# Antibody mutations against ribosomal protein uL29

A lysine stands out on a helix crowded with aspartates and glutamates. This is the site our antibody Fv faces on the large ribosomal subunit protein uL29 from an Acidobacteriota bacterium. Every structure and outcome here is a computed prediction, untested by experiment.

Target: MNKMKAEKVREMKAEDILDDINTLEKELMHLRMENRIGTAENPLEIRHKRRTIARMKTILGELERKQGE

Starting antibody: VH: QVQLQESGPGLVKPSETLSLTCTVSGGSLNSERDAWGWIRQPPGKGLEWIGSIDSSGSTNYNPSLKSRVTISVDTSKNQFSLKMNSMTAADTAVYYCARIALILDYSVGVWSLSSPRYWGQGTLVTVSS VL: QSALTQPPSVSGAPGQRVAISCTGSSANIDPLSFFHWYQQLPRTAPKLLIYGNKNRFSGVPDRFSGSQSGTSASLVITGLQPEDEADYFCQSTDLSLNALVFGTGTKVTVL

Folding the sequences together gives this model.
């Protein structure tokens, strides 16, 4: 799993940040469905995706506030 | 704003090679998050993706066209190009260049084509003798 | 590669709701694929309306919305306006081929 640093996310366009959030959320939903049907779970991957999503959402909010100034 | 503009001949004879160029302004061809591609639309018909090239120079082509198509980049002019060999009347269409967003699969680190977000205005290419 | 199937046309009166379906199959659409939607006014280039299933592109009115269910997608236009009369295309990616796949197109007529 690739780590996305906050500095790199701040250089992204808002639409690209939203694409990555959507992709990660869809991947996370798939991982959870695999767990429900007895497929082996990777709890570290789930945690990494959650943290990455949270970081991206925070930075997206920062960018939207700056554009509203 | 990113702007794309197609240029090239509007008339091509059967069996000859189409050569189109797309000039990009307001943005760079070097972004790892973008591919640059060509999409065509026969008059009154639907859209067909032709192919694309990414910042590493890697190309993807529509399998039905792959044997006739070459896409290349000239970074010094901020341009990318389409060559399509062996043109026929069935290739008469409006040709669009586009900036295509890439998305990353974070689990495996692989980029995939997503959506053409910025389009040129299109140029009609007619194949006629 | 197969196109995504759309109805050839739909119609509605001003102010009404119309929905456009976009049907894929497991043969060309992966569960992780996203759907995108384009509006094409006569004699113009397509314009992105919706990306990533549900996100409106810059400048797109909130009367346009999108959704995905399985290998299929839907575009909904509420409060239909005369200027919405256009062709609409869905698009996704065949991830196994890394190839763009467009829908067959739907003409929206405003009565």
């Amino acid at each position: 799993m690739n780590k996305m640093k906050a500095e790199k996310v701040r250089e992204m366009k808002a639409e690209d940040i939203l694409d990555d959030i959507n992709t990660l959320e869809k991947e996370l939903m798939h991982l959870r469905m695999e767990n429900r049907i007895g497929t082996a779970e990777n709890p570290l991957e789930i945690r990494h995706k959650r943290r990455t999503i949270a970081r991206m959402k925070t930075i997206l909010g920062e960018l939207e506030r700056k554009q509203g100034e | 704003q990113v702007q794309l503009q197609e240029s090239g001949p509007g008339l091509v004879k059967p069996s000859e090679t189409l050569s189109l160029t797309c000039t990009v302004s307001g943005g760079s061809l070097n972004s790892e998050r973008d591919a640059w591609g060509w999409i065509r639309q026969p008059p009154g018909k639907g859209l067909e993706w032709i192919g694309s090239i990414d910042s590493s120079g890697s190309t993807n082509y529509n399998p039905s066209l792959k044997s006739r198509v070459t896409i290349s980049v000239d970074t010094s002019k901020n341009q990318f190009s389409l060559k399509m060999n062996s043109m026929t009347a069935a290739d008469t269409a409006v040709y669009y260049c586009a900036r295509i967003a890439l998305i990353l699969d974070y689990s495996v680190g692989v980029w995939s084509l997503s959506s053409p977000r910025y389009w040129g205005q299109g140029t009609l290419v007619t194949v006629s003798s | 590669q197969s196109a995504l199937t759309q109805p050839p046309s739909v119609s509605g009166a001003p102010g009404q709701r119309v929905a456009i379906s976009c049907t894929g199959s497991s043969a060309n659409i992966d569960p992780l694929s996203f759907f995108h939607w384009y509006q094409q006014l006569p004699r113009t280039a397509p314009k992105l309306l919706i990306y990533g299933n549900k996100n409106r592109f810059s400048g797109v009115p909130d009367r346009f919305s999108g959704s995905q269910s399985g290998t299929s997608a839907s575009l909904v236009i509420t409060g239909l306006q005369p200027e919405d009369e256009a062709d609409y295309f869905c698009q996704s990616t065949d991830l196994s081929l890394n190839a763009l796949v467009f829908g067959t197109g739907t003409k929206v007529t405003v009565l």

HC and LC mark the antibody's heavy and light chains, each numbered sequentially; residues without a chain label belong to the target. Each step is compared with the parent sequence, the best design so far.

## LC asparagine 53 to glycine

What happens if this CDR-L2 side chain is removed? The mutation is predicted to be harmless, and the parent sequence stays. LC Asn53 only grazes Lys26, and glycine makes no stable contact. Elsewhere, LC Tyr51 leaves Glu15 and LC Gln68 loses its hydrogen bond to Lys26, apparently at little cost.

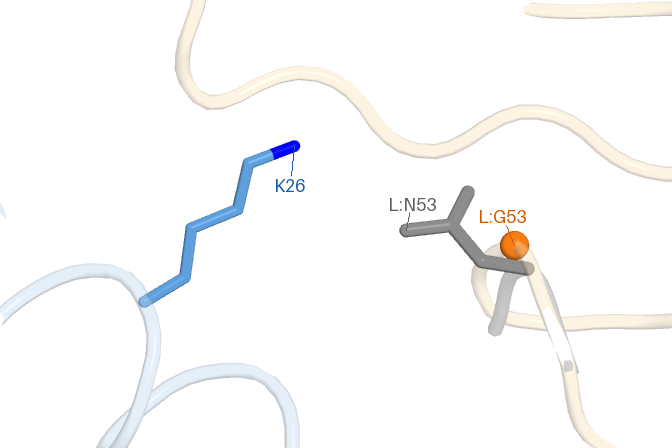
LC asparagine 53 to glycine near Lys26, with the old side chain gray, the new one orange and target residues blue. In every panel, a dashed line is a polar contact in that particular model; some don't hold up in repeat predictions, and the text doesn't count them.

## HC arginine 33 to lysine

Can one positive residue replace another in CDR-H1? The predicted effect is negative. HC Arg33 lies against Asp16 and forms a salt bridge with Asp20, whereas the lysine variant cannot be placed reliably. Arginine's reach and broad, flat tip may matter beyond its charge.

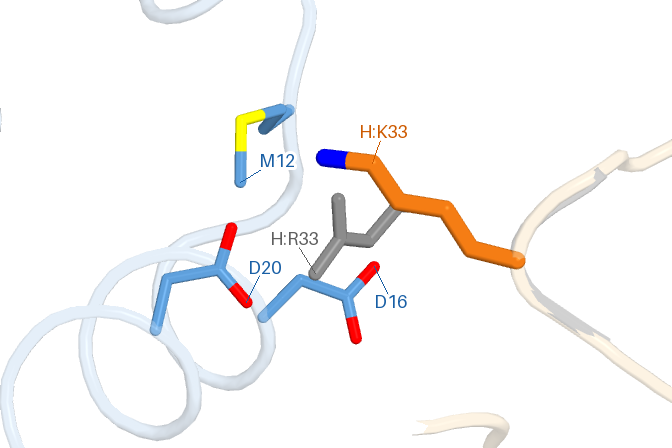
HC arginine 33 to lysine, overlaid on the earlier pose, with Met12, Asp16 and Asp20.

## LC serine 33 to proline

How does CDR-L1 respond to a rigid ring? The modelled interface is about as good as before, so the parent sequence stands. Backbone hydrogen bonds from LC Ser33 and LC Pro31 to Lys26 disappear, as does the bond from LC Gln68. However, Lys26 gains a salt bridge with LC Asp30 and a bond to the LC Leu32 backbone, which may compensate.

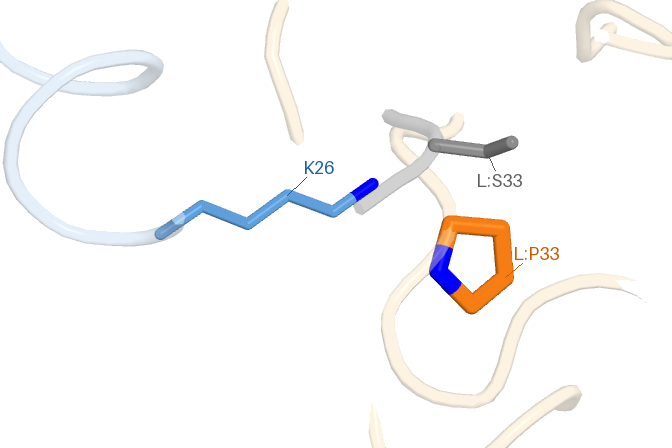
LC serine 33 to proline beside Lys26, with the old binder overlaid on the new pose.

## LC proline 31 to histidine and LC phenylalanine 34 to leucine

What about changing that loop in two places? The modelled interface deteriorates, leaving the binding position uncertain. In the parent sequence, the LC Pro31 backbone bonds to Lys26, and LC Phe34 covers Asn22, Thr23 and Lys26. Leucine may cover too little, but either mutation could be responsible.

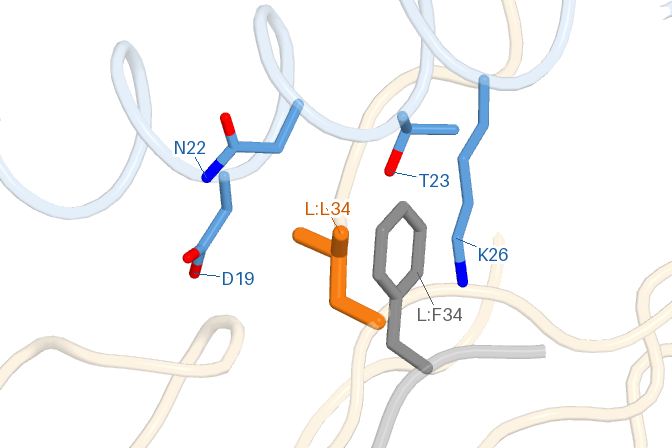
LC phenylalanine 34 to leucine, with Asp19, Asn22, Thr23 and Lys26.

## HC arginine 33 to leucine

Would a hydrophobic side chain serve here? It is predicted to be harmful, and no dependable pose emerges. Leucine cannot reproduce the salt bridge to Asp20. Together with the lysine result, this suggests that the acidic patch suits arginine specifically.

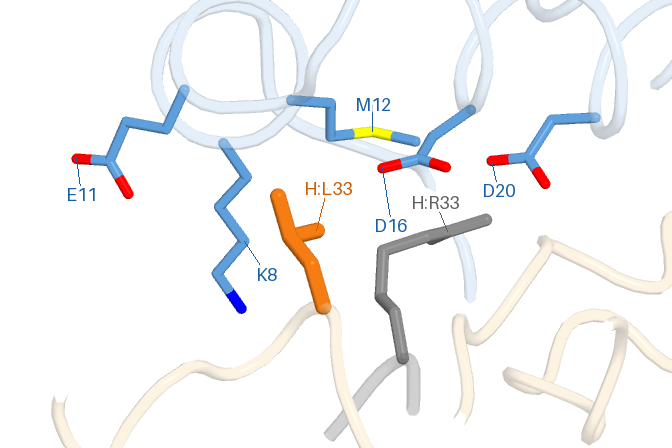
HC arginine 33 to leucine, with Lys8, Met12, Asp16 and Asp20.

## LC leucine 32 to arginine

What does a positive charge do at this CDR-L1 position? The predicted effect is neutral, and the mutation is not kept. LC Leu32 rests on Lys26 and His30, while arginine retains only His30. Its packing against Lys26 therefore seems dispensable.

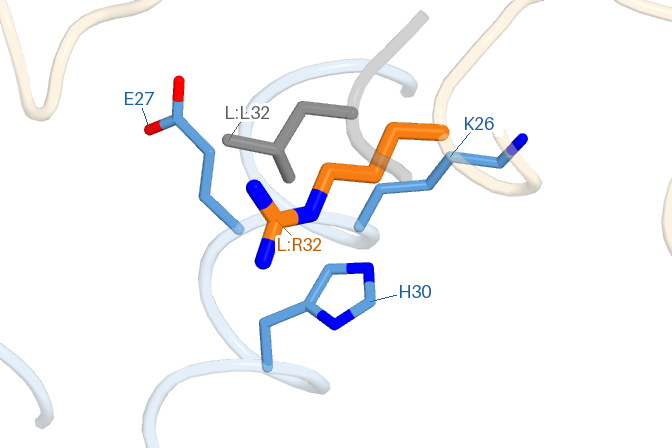
LC leucine 32 to arginine, with Lys26, Glu27 and His30.

## HC glutamate 32 to leucine and LC phenylalanine 34 to tryptophan

How do a lost charge in CDR-H1 and a larger ring in CDR-L1 combine? The pair is predicted to be harmful, with no clear docking arrangement. Leucine cannot keep the salt bridge from HC Glu32 to Lys8, and tryptophan may crowd the helix where LC Phe34 sits. We cannot separate these explanations.

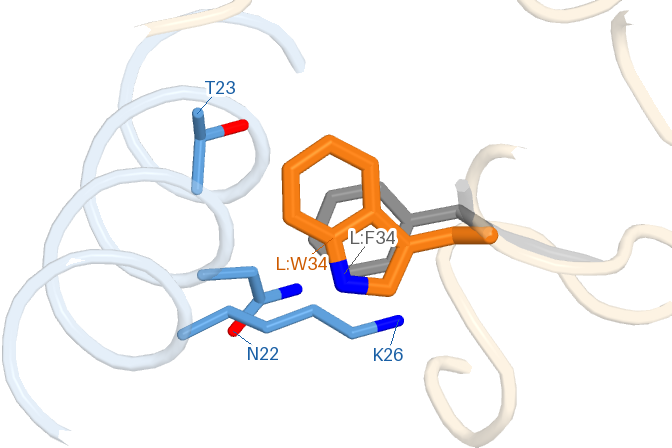
LC phenylalanine 34 to tryptophan, overlaid on the earlier pose, with Asn22, Thr23 and Lys26.

## HC aspartate 105 to asparagine and LC asparagine 53 to aspartate

What if CDR-H3 loses a negative charge while CDR-L2 gains one? The modelled interface improves greatly, and both mutations enter the parent sequence. HC Asp105 sits close to the like-charged Glu27, which neutral asparagine merely brushes. LC Asp53 turns a glancing contact with Lys26 into a salt bridge.

HC Arg117 also gains a salt bridge to Glu15, although a few contacts lapse, including HC Ile103 against Asp19. Relieved repulsion and added attraction plausibly both contribute, but their shares are unknown.

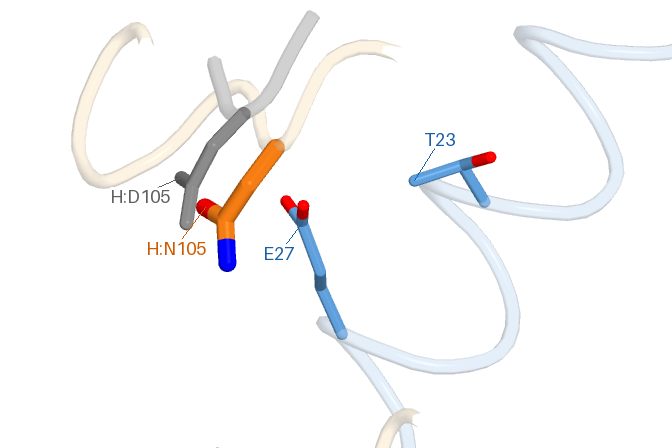
HC aspartate 105 to asparagine, with Thr23 and Glu27.

## HC tyrosine 106 to glycine and LC aspartate 53 to glycine

What follows from removing both side chains? The predicted effect is strongly negative, and the pose becomes unreliable. HC Tyr106, in CDR-H3, packs against Met1, Met4, Asp20 and Leu24 and hydrogen-bonds to Asp20. Glycine offers no such surface, and the salt bridge from LC Asp53 to Lys26 is removed too. Either loss could be costly.

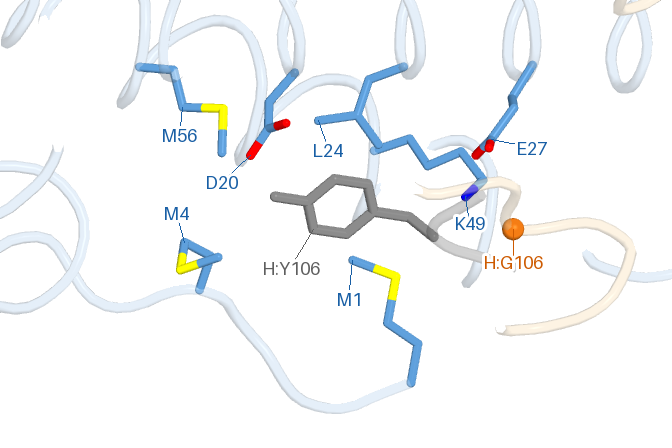
HC tyrosine 106 to glycine, overlaid on the earlier pose, with Met1, Met4, Asp20, Leu24 and Glu27.

## HC serine 107 to proline

How does proline fare in CDR-H3? The modelled interface deteriorates. HC Ser107 hydrogen-bonds to Glu45 and Lys49, whereas proline holds no lasting contact. Neighbouring HC Tyr106 also trades Asp20 and Leu24 for packing on Glu27, suggesting that the loop is displaced.

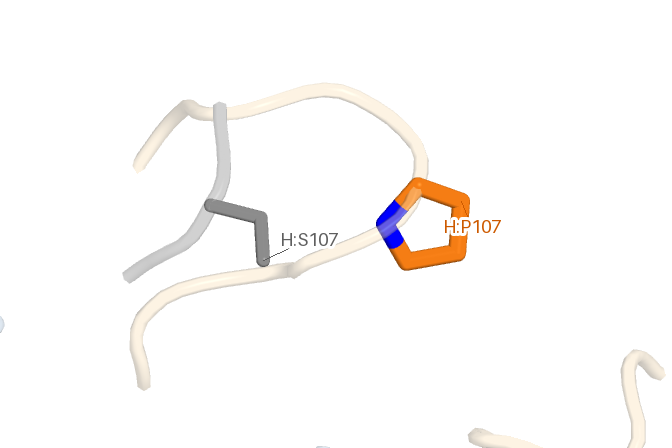
HC serine 107 to proline, with the old binder overlaid on the new pose and no target residue near enough to draw.

## HC tyrosine 106 to phenylalanine

What changes when this ring loses its hydroxyl? The mutation is predicted to be helpful and joins the parent sequence. Phenylalanine gives up Met1, Met4 and the hydrogen bond to Asp20, and lies against Asp20, Thr23, Leu24 and Glu27. The backbone bond to Glu27 survives. Without a hydroxyl to accommodate, the ring may settle better along the helix.

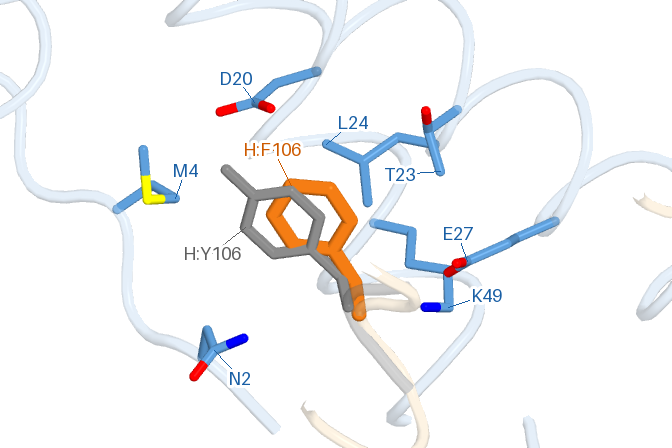
HC tyrosine 106 to phenylalanine, with Met4, Asp20, Thr23, Leu24 and Glu27.

## HC phenylalanine 106 to tryptophan and HC arginine 117 to glutamine

What do a larger ring and one less positive charge do to CDR-H3? The modelled interface deteriorates sharply. Tryptophan keeps phenylalanine's contacts and adds Met4 and Met56, but glutamine loses the salt bridges from HC Arg117 to Glu15 and Asp19. The lost charge is the likelier cause, though neither mutation is tested alone.

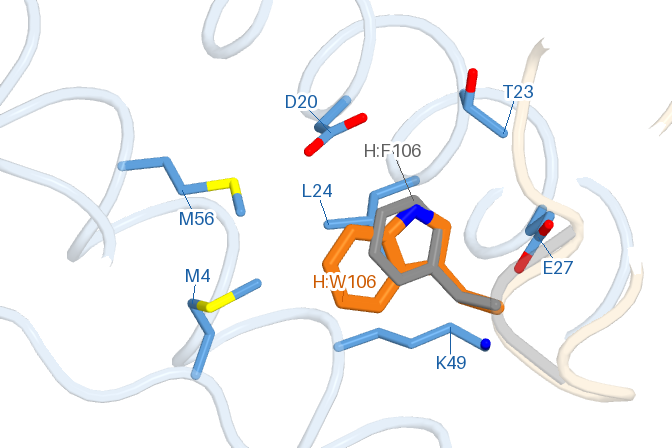
HC phenylalanine 106 to tryptophan, with Met4, Asp20, Thr23, Leu24, Glu27 and Met56.

## HC leucine 104 to tyrosine and LC leucine 32 to methionine

What comes of replacing these leucines in CDR-H3 and CDR-L1? The pair is predicted to be harmless but no better, so neither is carried forward. HC Leu104 skims Thr23 and Glu27, while tyrosine reaches Lys3. Methionine matches leucine's packing on Lys26, Glu27 and His30. Even new hydrogen bonds from HC Ser107 to Glu27 bring no net gain.

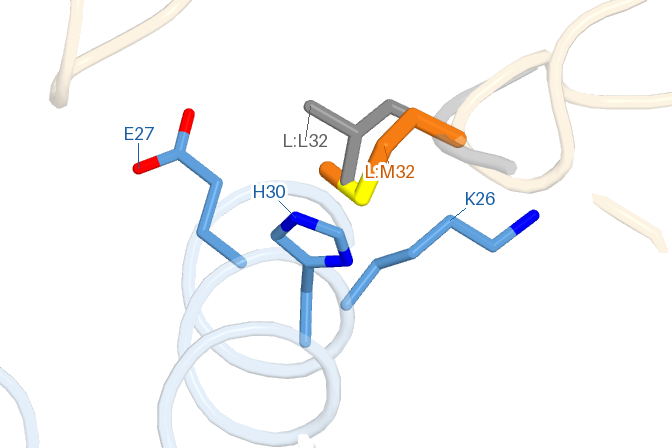
LC leucine 32 to methionine, with Lys26, Glu27 and His30.

## HC phenylalanine 106 to leucine and LC asparagine 55 to threonine

How does an aliphatic replacement fare alongside a CDR-L2 mutation? The predicted effect is negative. Threonine turns slight contact with Asn22 into a hydrogen bond. Leucine touches Met1, Met4 and Leu24 but no longer packs on Asp20, Thr23 or Glu27, and HC Ser107 loses its bonds to Glu45 and Lys49. These losses may outweigh the new bond.

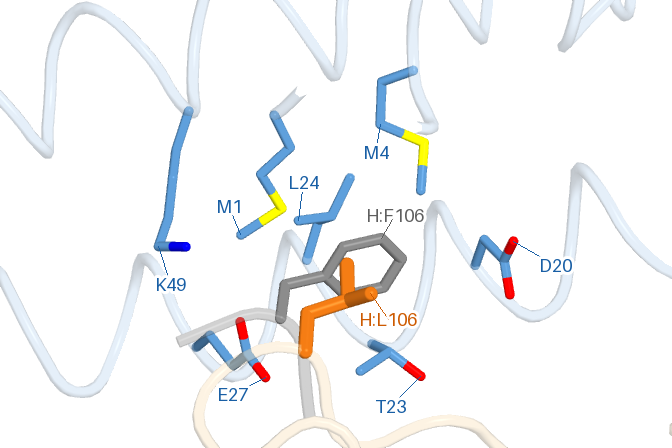
HC phenylalanine 106 to leucine, with Met1, Met4, Asp20, Thr23, Leu24 and Glu27.

## HC isoleucine 103 to leucine

Does moving a methyl branch in CDR-H3 matter? The predicted effect is positive, and the parent sequence takes up this mutation. HC Ile103 hardly reaches Thr23, whereas leucine packs against Asp19. Branching farther from the backbone probably fits this surface better.

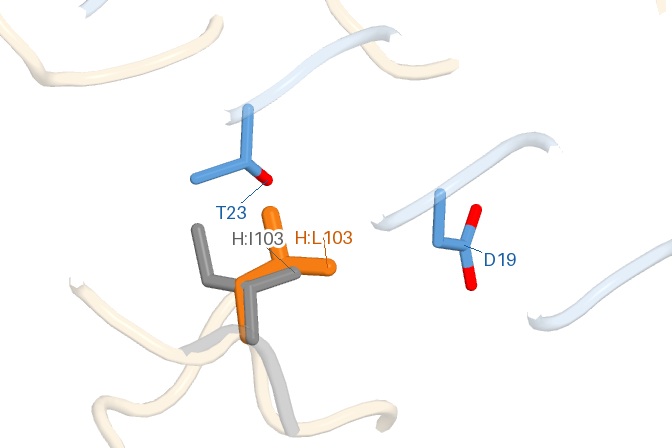
HC isoleucine 103 to leucine, with Asp19 and Thr23.

## HC phenylalanine 106 to valine and LC asparagine 55 to leucine

What if one side chain shrinks while another turns hydrophobic? The combination is predicted to be harmful. LC Leu55 gains packing on Leu18 and Asn22, and LC Gly52 and LC Lys54 bond to Asn22. Valine, however, only grazes Glu27, and HC Ser107 releases Glu45. Losing the ring again looks costly, although the second mutation prevents a firm conclusion.

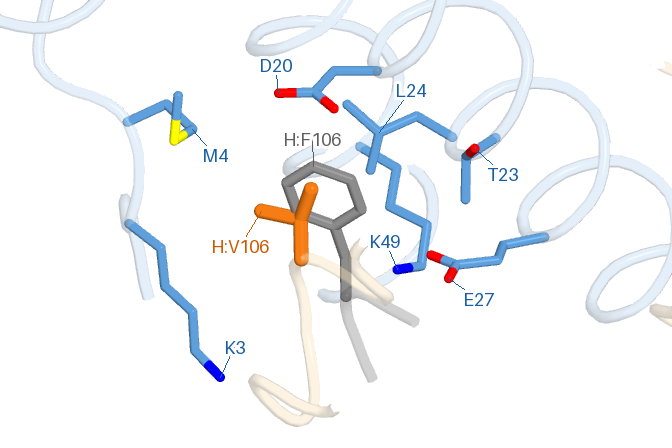
HC phenylalanine 106 to valine, with Asp20, Thr23, Leu24 and Glu27.

## HC serine 107 to tryptophan

What does a bulky aromatic do in place of this serine? The predicted effect is strongly negative. The hydrogen bonds to Glu45 and Lys49 vanish, and tryptophan makes only faint contact with Glu27 and Glu45. As with proline, the result suggests that a small polar side chain suits this position.

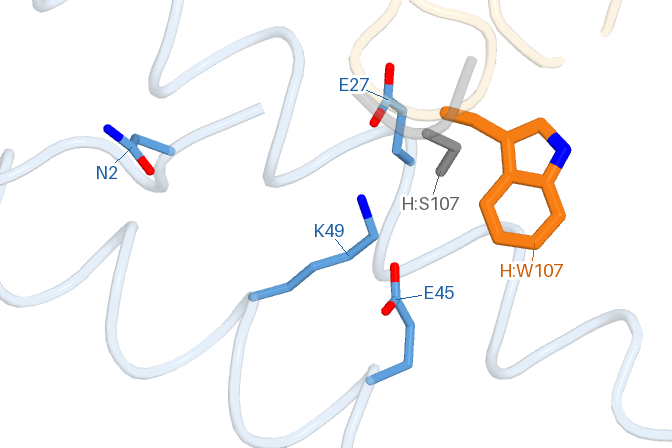
HC serine 107 to tryptophan, with Asn2, Glu27, Glu45 and Lys49.

## What this target wants from a binder

The best design combines HC Leu103, HC Asn105, HC Phe106 and LC Asp53. It is predicted to be far better than the start, with a confidently modelled interface.

Final antibody: VH: QVQLQESGPGLVKPSETLSLTCTVSGGSLNSERDAWGWIRQPPGKGLEWIGSIDSSGSTNYNPSLKSRVTISVDTSKNQFSLKMNSMTAADTAVYYCARIALLLNFSVGVWSLSSPRYWGQGTLVTVSS VL: QSALTQPPSVSGAPGQRVAISCTGSSANIDPLSFFHWYQQLPRTAPKLLIYGDKNRFSGVPDRFSGSQSGTSASLVITGLQPEDEADYFCQSTDLSLNALVFGTGTKVTVL

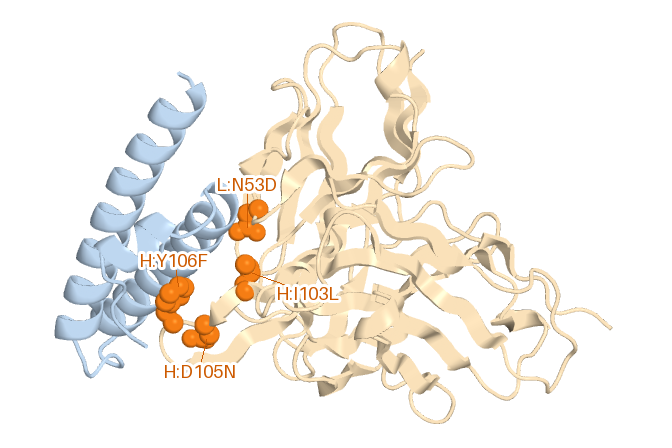
The final complex, with the target pale blue, the binder pale orange and the mutated side chains as orange spheres.

The predictions favor charges matched to their neighbours: HC Arg33 against Asp16 and Asp20, HC Arg117 against Asp19, LC Asp53 against Lys26, and neutral HC Asn105 near Glu27. For packing, they favor HC Phe106 along the helix from Asp20 to Glu27, HC Leu103 on Asp19, and LC Phe34 over Asn22, Thr23 and Lys26. Small, polar HC Ser107 links Glu45 and Lys49. The support for HC Arg117, HC Asn105, LC Asp53 and LC Phe34 comes from paired mutations, so their individual roles are less certain.

LC positions 32 and 33 appear more tolerant. The predictions argue against lysine or leucine at HC 33, proline or tryptophan at HC 107 and, more tentatively, losing the ring at HC 106 or the charge at HC 117.